The starting design was a nanobody that had no reliably predicted way of sitting on its target, an FMN-dependent NADH-azoreductase from Eubacteriales. All structures and changes in binding described here were computed, and none was measured.

Target sequence: MKLLFINSCVRAESRTLQLCRAYMEGLQKEWTIQEVDLQKESLMPYTEQMLEKRAADIQNHDYSAPGFQYAREFALADAVLIGAPYWDLSFPSSLKVYFEHICVNGITFRYSEAGLPVPMCRARELMYITTCGGYIGERNSADQYIRDLCGMFGIGKVRFFAAEGLDIAENNAALIMAGAKNELSKL

Starting nanobody: QVQLQESGGGLVQAGGSLRLSCAASGRTGFIFYVGWFRQAPGKEREFVAAIGWSSGRTYDADSVKGRFAISRDNAKNTVYLQMNSLKPEDTAVYYCAAQIVRSTTTPAENYQYWGQGTQVTVSS

Here is the predicted structure of the unmutated complex.
């Protein structure tokens, strides 16, 4: 079974990346991990020319086009892990760019005759792991956005884990991180 | 680790009331939801109610809506299930459960930690 690990972490010492590794280390041996490290990918926000090429390729049903590589990989994954630190009430912008490249009509979803999205992804579950210097609170637009995308993709089991308060002076960040790694490795 | 301890079960006549308690200890800071489930003999475990650990938002099964109320005491790390207008069909072992990895509230498999259960028996 294939786990697609979407790594939006920036720093080598990323606390979110450490949690993702703890989660993956707890996985059963039948899982093969495919990492998409967004710092190493050549993904860019769409320009007008890129949108024209994309539209033409979709119109011609050319789903093997190189620009759809990420959408094809996402559609064929058996499960998804997203590692993304909590930045500015959301996730890093590189992850948004990645999402724009995978939401492709004819690959990850399609439209019915009534104009409603119909899922085309294989994945049954997604785990979203974040770390936050403060506390996220009741509003979590990042989690809600990812859940809404999973609705379009047909991913029914969407899970979210956060290690919070890591920059709060009264807290013991090392203890929070050790606890978080321990919980994630047991899943 | 999260530890959960239920209390408050017992024998009660139909139409009566009970309040169950679930005391949480350990790494309670990771809890998203606390839920109550019940299991009658020969039946599968059934969702009863859940509460958001931080938000206080409540979720109720249709079978208990209007009769049961879930609440949380922030100072005591304790969740309560107030059960009113009890019926013989409410007879079951009631389990408290904690969800530390957020997902939907009703499936039992979404909860990572479980108490040992407390018996509620409603006589006619």
């Amino acid at each position: 079974m294939k786990l697609l690990f979407i790594n939006s972490c920036v720093r080598a010492e990323s606390r979110t990346l450490q949690l993702c590794r703890a989660y993956m280390e707890g996985l059963q041996k039948e899982w093969t991990i495919q990492e998409v490290d967004l710092q190493k990918e050549s993904l860019m926000p769409y320009t007008e020319q890129m949108l024209e090429k994309r539209a033409a390729d979709i119109q011609n049903h050319d789903y093997s086009a190189p620009g759809f590589q990420y959408a094809r990989e996402f559609a064929l994954a058996d499960a998804v892990l997203i590692g993304a630190p909590y930045w500015d009430l959301s996730f890093p912008s590189s992850l948004k760019v990645y999402f724009e490249h995978i939401c492709v009509n004819g690959i990850t979803f399609r439209y019915s005759e009534a104009g409603l999205p119909v899922p085309m992804c294989r994945a049954r579950e997604l785990m979203y792991i974040t770390t936050c210097g403060g506390y996220i609170g009741e509003r979590n637009s990042a989690d809600q956005y990812i859940r809404d995308l999973c609705g379009m993709f047909g991913i029914g089991k969407v899970r979210f884990f956060a290690a919070e308060g890591l920059d709060i002076a009264e807290n013991n960040a090392a203890l929070i991180m050790a606890g978080a790694k321990n919980e994630l490795s047991k899943l | 680790q999260v530890q959960l301890q239920e209390s408050g079960g017992g024998l009660v006549q139909a139409g009566g009331s009970l309040r169950l308690s679930c005391a949480a200890s350990g790494r309670t800071g990771f809890i998203f939801y606390v839920g109550w489930f019940r299991q009658a003999p020969g039946k599968e475990r059934e969702f009863v109610a859940a509460i958001g650990w931080s938000s206080g938002r409540t979720y109720d099964a249709d079978s208990v809506k209007g009769r049961f109320a879930i609440s949380r005491d922030n100072a005591k790390n304790t969740v309560y299930l107030q059960m009113n207008s009890l019926k013989p069909e409410d007879t079951a072992v009631y389990y408290c459960a904690a969800q530390i990895v957020r997902s939907t509230t009703t499936p039992a498999e979404n909860y990572q930690y479980w108490g040992q259960g407390t018996q509620v028996t409603v006589s006619s």

Residues are numbered sequentially along each chain, without an antibody numbering scheme.

The first trial made the swap S54R in CDR2, and with it predicted binding improved. The serine design had offered no trustworthy contacts to compare, but R54 formed a salt bridge with target E164. A long, positive side chain reaching a carboxylate probably helped anchor the loop, and this design became the current lead.

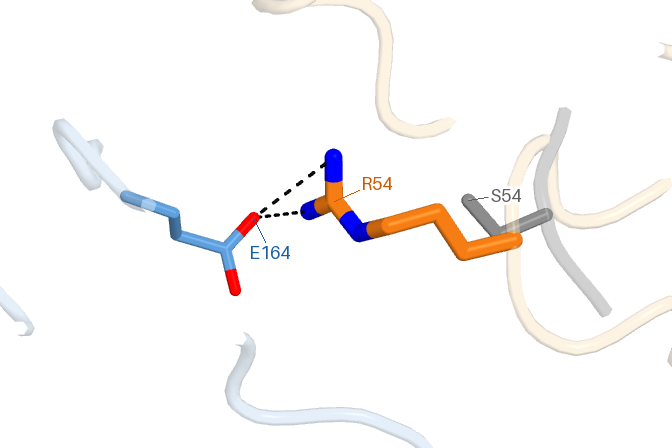
The S54R swap beside target E164, with the old side chain in gray, the new one in orange and the target in blue. Throughout, dashed lines are the polar contacts of just the one model drawn; the text goes by what most predictions agree on, which may be fewer bonds.

Once the binder acquired S103D in CDR3, the complex was predicted to be more stable. Serine had hydrogen-bonded to the backbone of target V158, whereas aspartate formed a salt bridge with target R147, against which binder R102 stopped packing. Negative charge plausibly suited a patch lined by the target's R147, K157 and R159. The swap was kept.

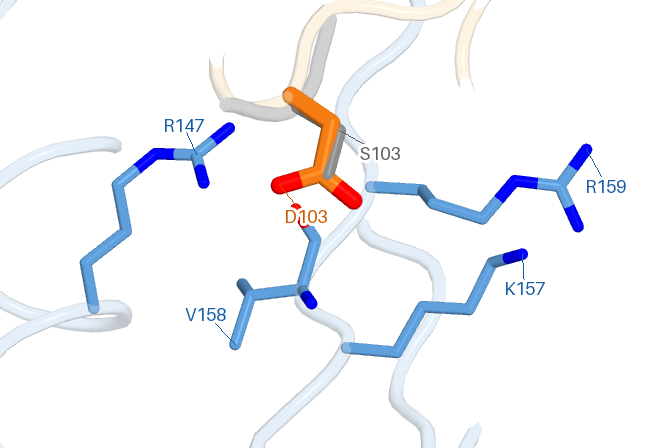
S103D with target R147, K157, V158 and R159.

Y113L, in CDR3, was strongly unfavorable for predicted binding. Tyrosine had packed against target E183 and hydrogen-bonded to both E183 and K186 on the same helix. Leucine's side chain could offer no such bonds, and the nanobody could no longer be placed with confidence.

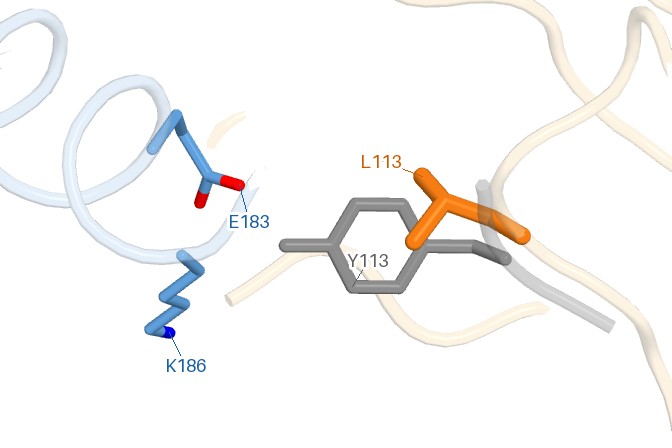
Y113L with target E183 and K186.

With Y113N at the same position, predicted binding weakened sharply. Asparagine made no lasting contact in place of tyrosine's bonds to target E183 and K186, and binder R27 lost its hydrogen bond to target N182. Polarity alone was apparently insufficient without the reach and surface of the ring, so Y113 stayed.

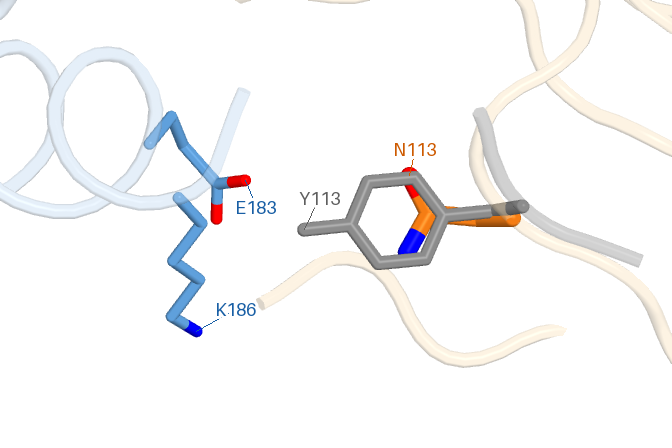
Y113N with target E183 and K186.

When the binder took on F30M in CDR1, the modelled complex was less stable. Phenylalanine had nestled between the target's strand residues F161 and A163 and its helix residues I176, G179, A180 and E183. Methionine retained only F161, G179 and E183, while binder R27 lost its contacts with target N182, E183 and K186. A flexible chain seemed to fill this largely nonpolar site less well than a broad ring, and F30 remained.

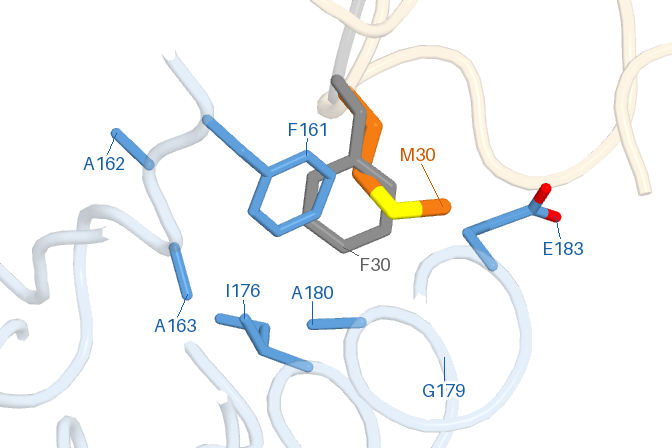
F30M among target F161, A163, I176, G179, A180 and E183.

N110M, in CDR3, was highly unfavorable for computed binding. Asparagine had only grazed target K157, yet the methionine design had no dependable placement. So faint a contact did not explain so large a loss, and the swap was dropped.

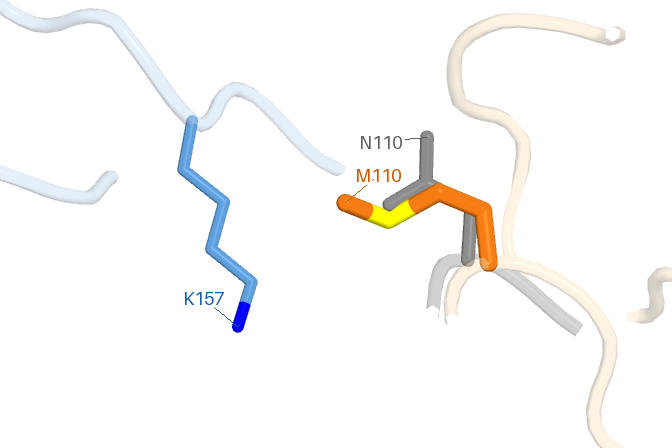
N110M with target K157.

With S55A in CDR2, predicted binding held about steady. Serine and alanine both rested against target E138, suggesting that the hydroxyl added little. The current lead kept its serine.

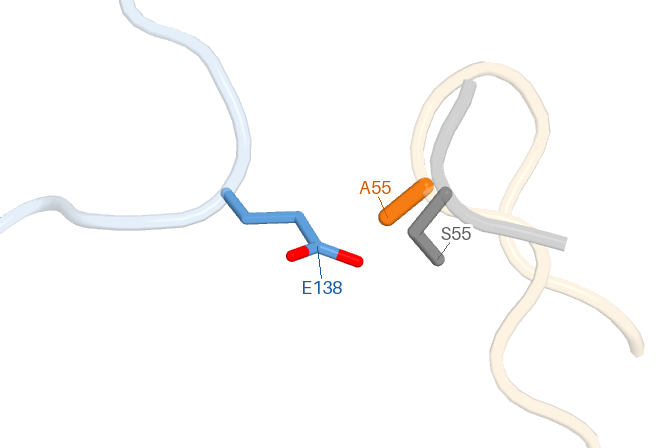
S55A with target E138.

Given E109A in CDR3, the complex was expected to be about as stable as before. Glutamate had merely brushed target K157, and alanine made no consistent contact. The salt bridge from binder D103 to target R147 also disappeared, which suggested that this particular pairing was dispensable. The swap was not carried forward.

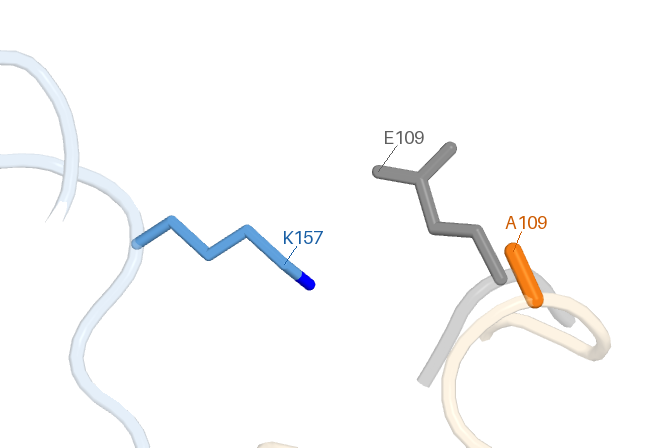
E109A with target K157.

D103I was very unfavorable for predicted binding. Isoleucine lay against target R159, replacing aspartate's salt bridge to target R147. Since that bridge had vanished harmlessly in the previous trial, the likelier problem was exchanging a negative side chain for a branched, nonpolar one in a positive neighborhood. D103 was retained.

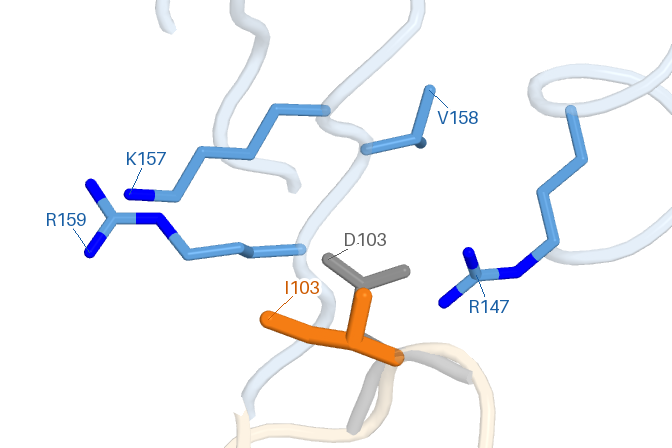
D103I with target R147, K157, V158 and R159.

With R54H, modelled binding weakened. Arginine's salt bridge to target E164 gave way to a glancing contact. Histidine, shorter and mostly uncharged at neutral pH, probably lacked both the reach and the charge to hold that partner, and R54 stayed.

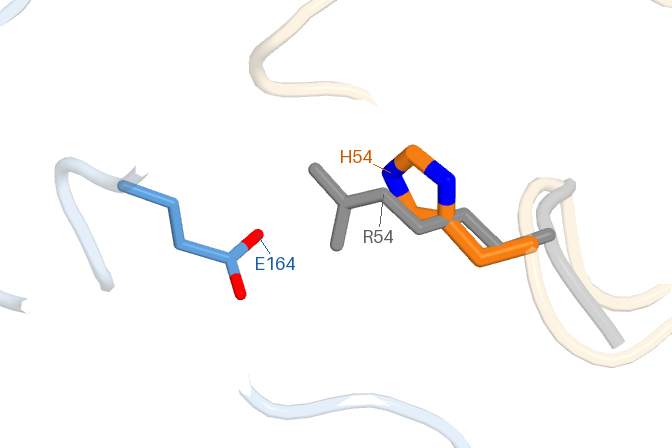
R54H with target E164.

After the binder acquired N110Y, the complex was predicted to be less stable. Asparagine's light touch on target K157 was gone, and tyrosine found no regular partner. Binder R102 gained a salt bridge to target E164, but the binder also lost the Q1 backbone hydrogen bond and F30 packing with target E183, along with F32 packing against target F160. The bulky ring may have shifted the wider interface, and the swap was set aside.

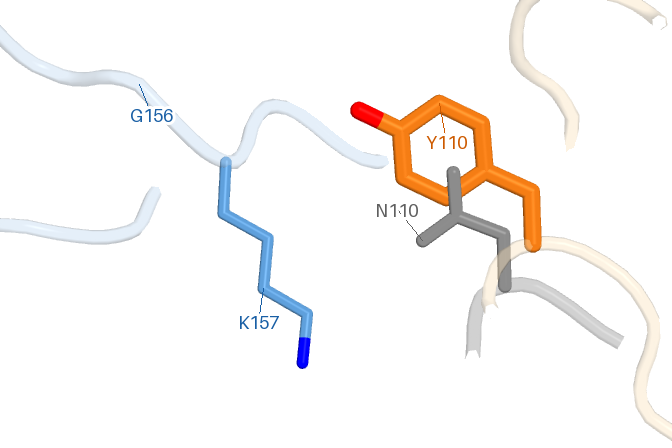
N110Y with target G156 and K157.

A108E, in CDR3, was strongly unfavorable for modelled binding. Neither alanine nor glutamate made sustained contact with the target. Elsewhere, binder R27 lost its hydrogen bond to target N182, and binder R102 no longer sat near the like charge of target R147. These changes did not readily account for the size of the loss, though an effect on loop shape was possible. A108 remained.

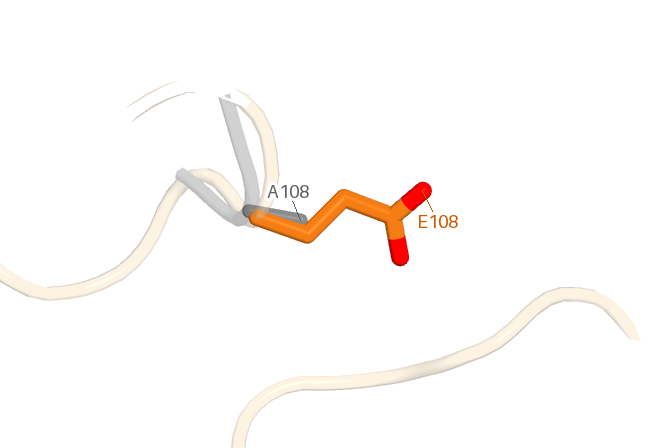
A108E, with no target residue near enough to be drawn.

With R27Y in CDR1, predicted binding improved. Arginine had packed against target G179 and N182, hydrogen-bonded to N182 and formed a salt bridge with E183, but it had also lain close to the positive K186. Tyrosine instead packed against target I176. The gain came despite the further loss of binder Q1's backbone hydrogen bond to target E183 and binder D103's bridge to target R147. Nonpolar packing and relief from repulsion may have outweighed those polar bonds, and this design became the current lead.

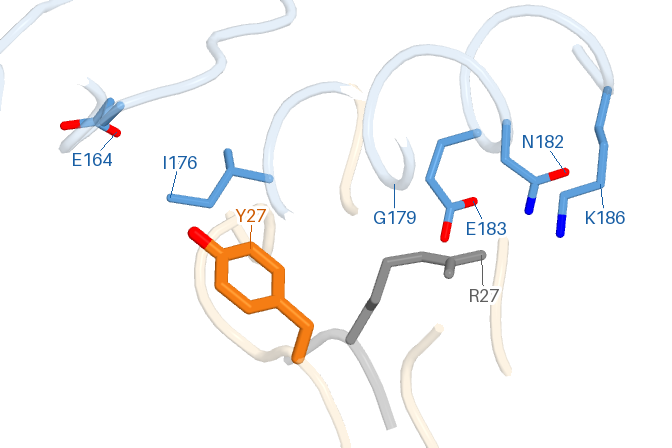
R27Y with target I176, G179, N182, E183 and K186.

Once the binder carried F32E in CDR1, the computed complex was more stable. Glutamate lay against target F160 just as phenylalanine had. Binder R54 gained packing with target G137 and binder I100 with target F161, while binder N110 lost a hydrogen bond to target K157. Because E32 formed no salt bridge with the target, the benefit may have come from the loops settling differently. The swap joined the current lead.

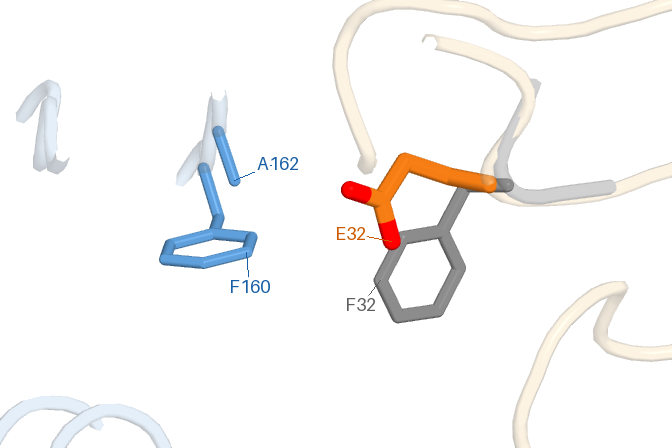
F32E with target F160 and A162.

R54F was highly unfavorable for predicted binding. Arginine had packed against target G137 and E164 and paired with the latter's charge, whereas the phenylalanine design had no convincing position on the target. Taken with the histidine result, this suggested that a ring could not replace a long, positive side chain. R54 was kept.

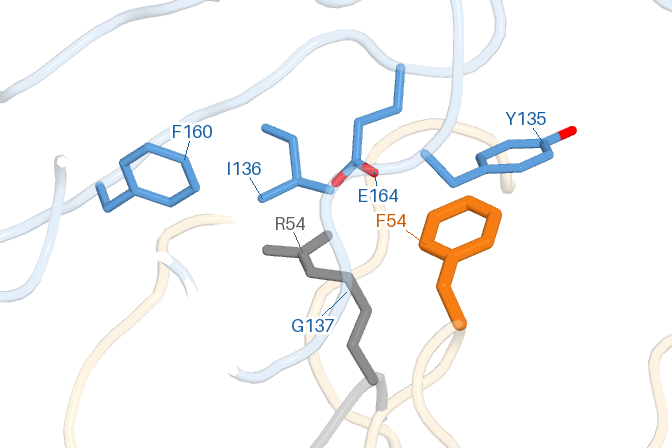
R54F with target Y135, I136, G137, F160 and E164.

With V101W in CDR3, computed binding weakened greatly. Valine had fitted against target M127, R159 and L187, but with tryptophan the binder's placement became uncertain. The much larger side chain probably overfilled a snug site, and the swap was discarded.

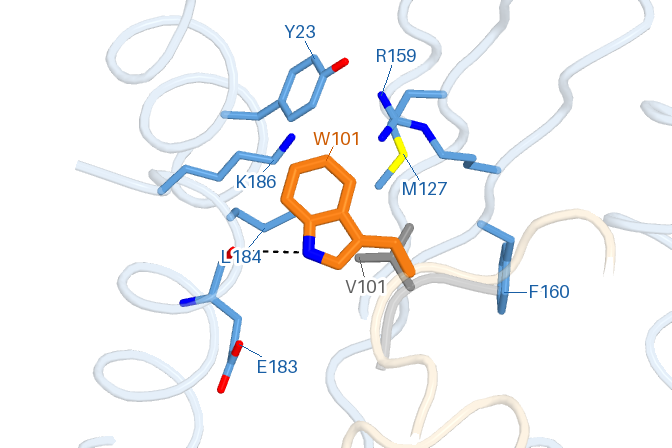
V101W with target Y23, M127, R159, F160 and L184.

The best design overall carried S54R, S103D, R27Y and F32E. It was predicted to bind far better than the start, and its interface was modelled with confidence.

Final nanobody: QVQLQESGGGLVQAGGSLRLSCAASGYTGFIEYVGWFRQAPGKEREFVAAIGWRSGRTYDADSVKGRFAISRDNAKNTVYLQMNSLKPEDTAVYYCAAQIVRDTTTPAENYQYWGQGTQVTVSS

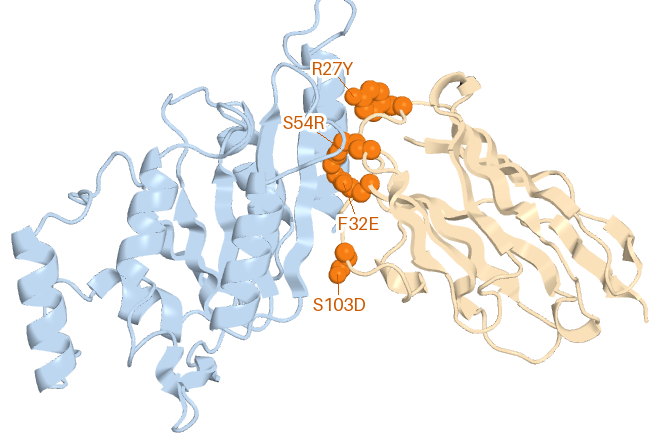
The whole final complex, with the target in pale blue, the binder in pale orange and the side chains that differ from the start as orange spheres.

Taken together, the predictions favored a binder that covered the target's strand around F160 and the adjoining helix. At the center, binder R102 paired backbone to backbone with target F160, hydrogen-bonded to the V158 backbone and formed a salt bridge with D143, despite lying near the positive R147. Binder I100 packed against target F161 and E183, though neither position 100 nor 102 was varied. Along the helix, the predictions favored aromatic binder residues: tyrosine at 27 against target I176, phenylalanine at 30 between strand and helix, and tyrosine at 113 reaching target E183 and K186.

They also favored complementary charges, with arginine at binder position 54 facing target E164 and aspartate at 103 in the basic patch, where its final salt bridge was to target K157. Compact valine suited position 101, and glutamate was preferred to phenylalanine at 32 for less certain reasons. The changes to avoid, by these predictions, were removing the rings at 30 and 113, giving up the charges at 54 and 103, and crowding position 101. Alanine was tolerated at 55 and 109, but A108 and N110 were best left alone even though they made little or no contact with the target.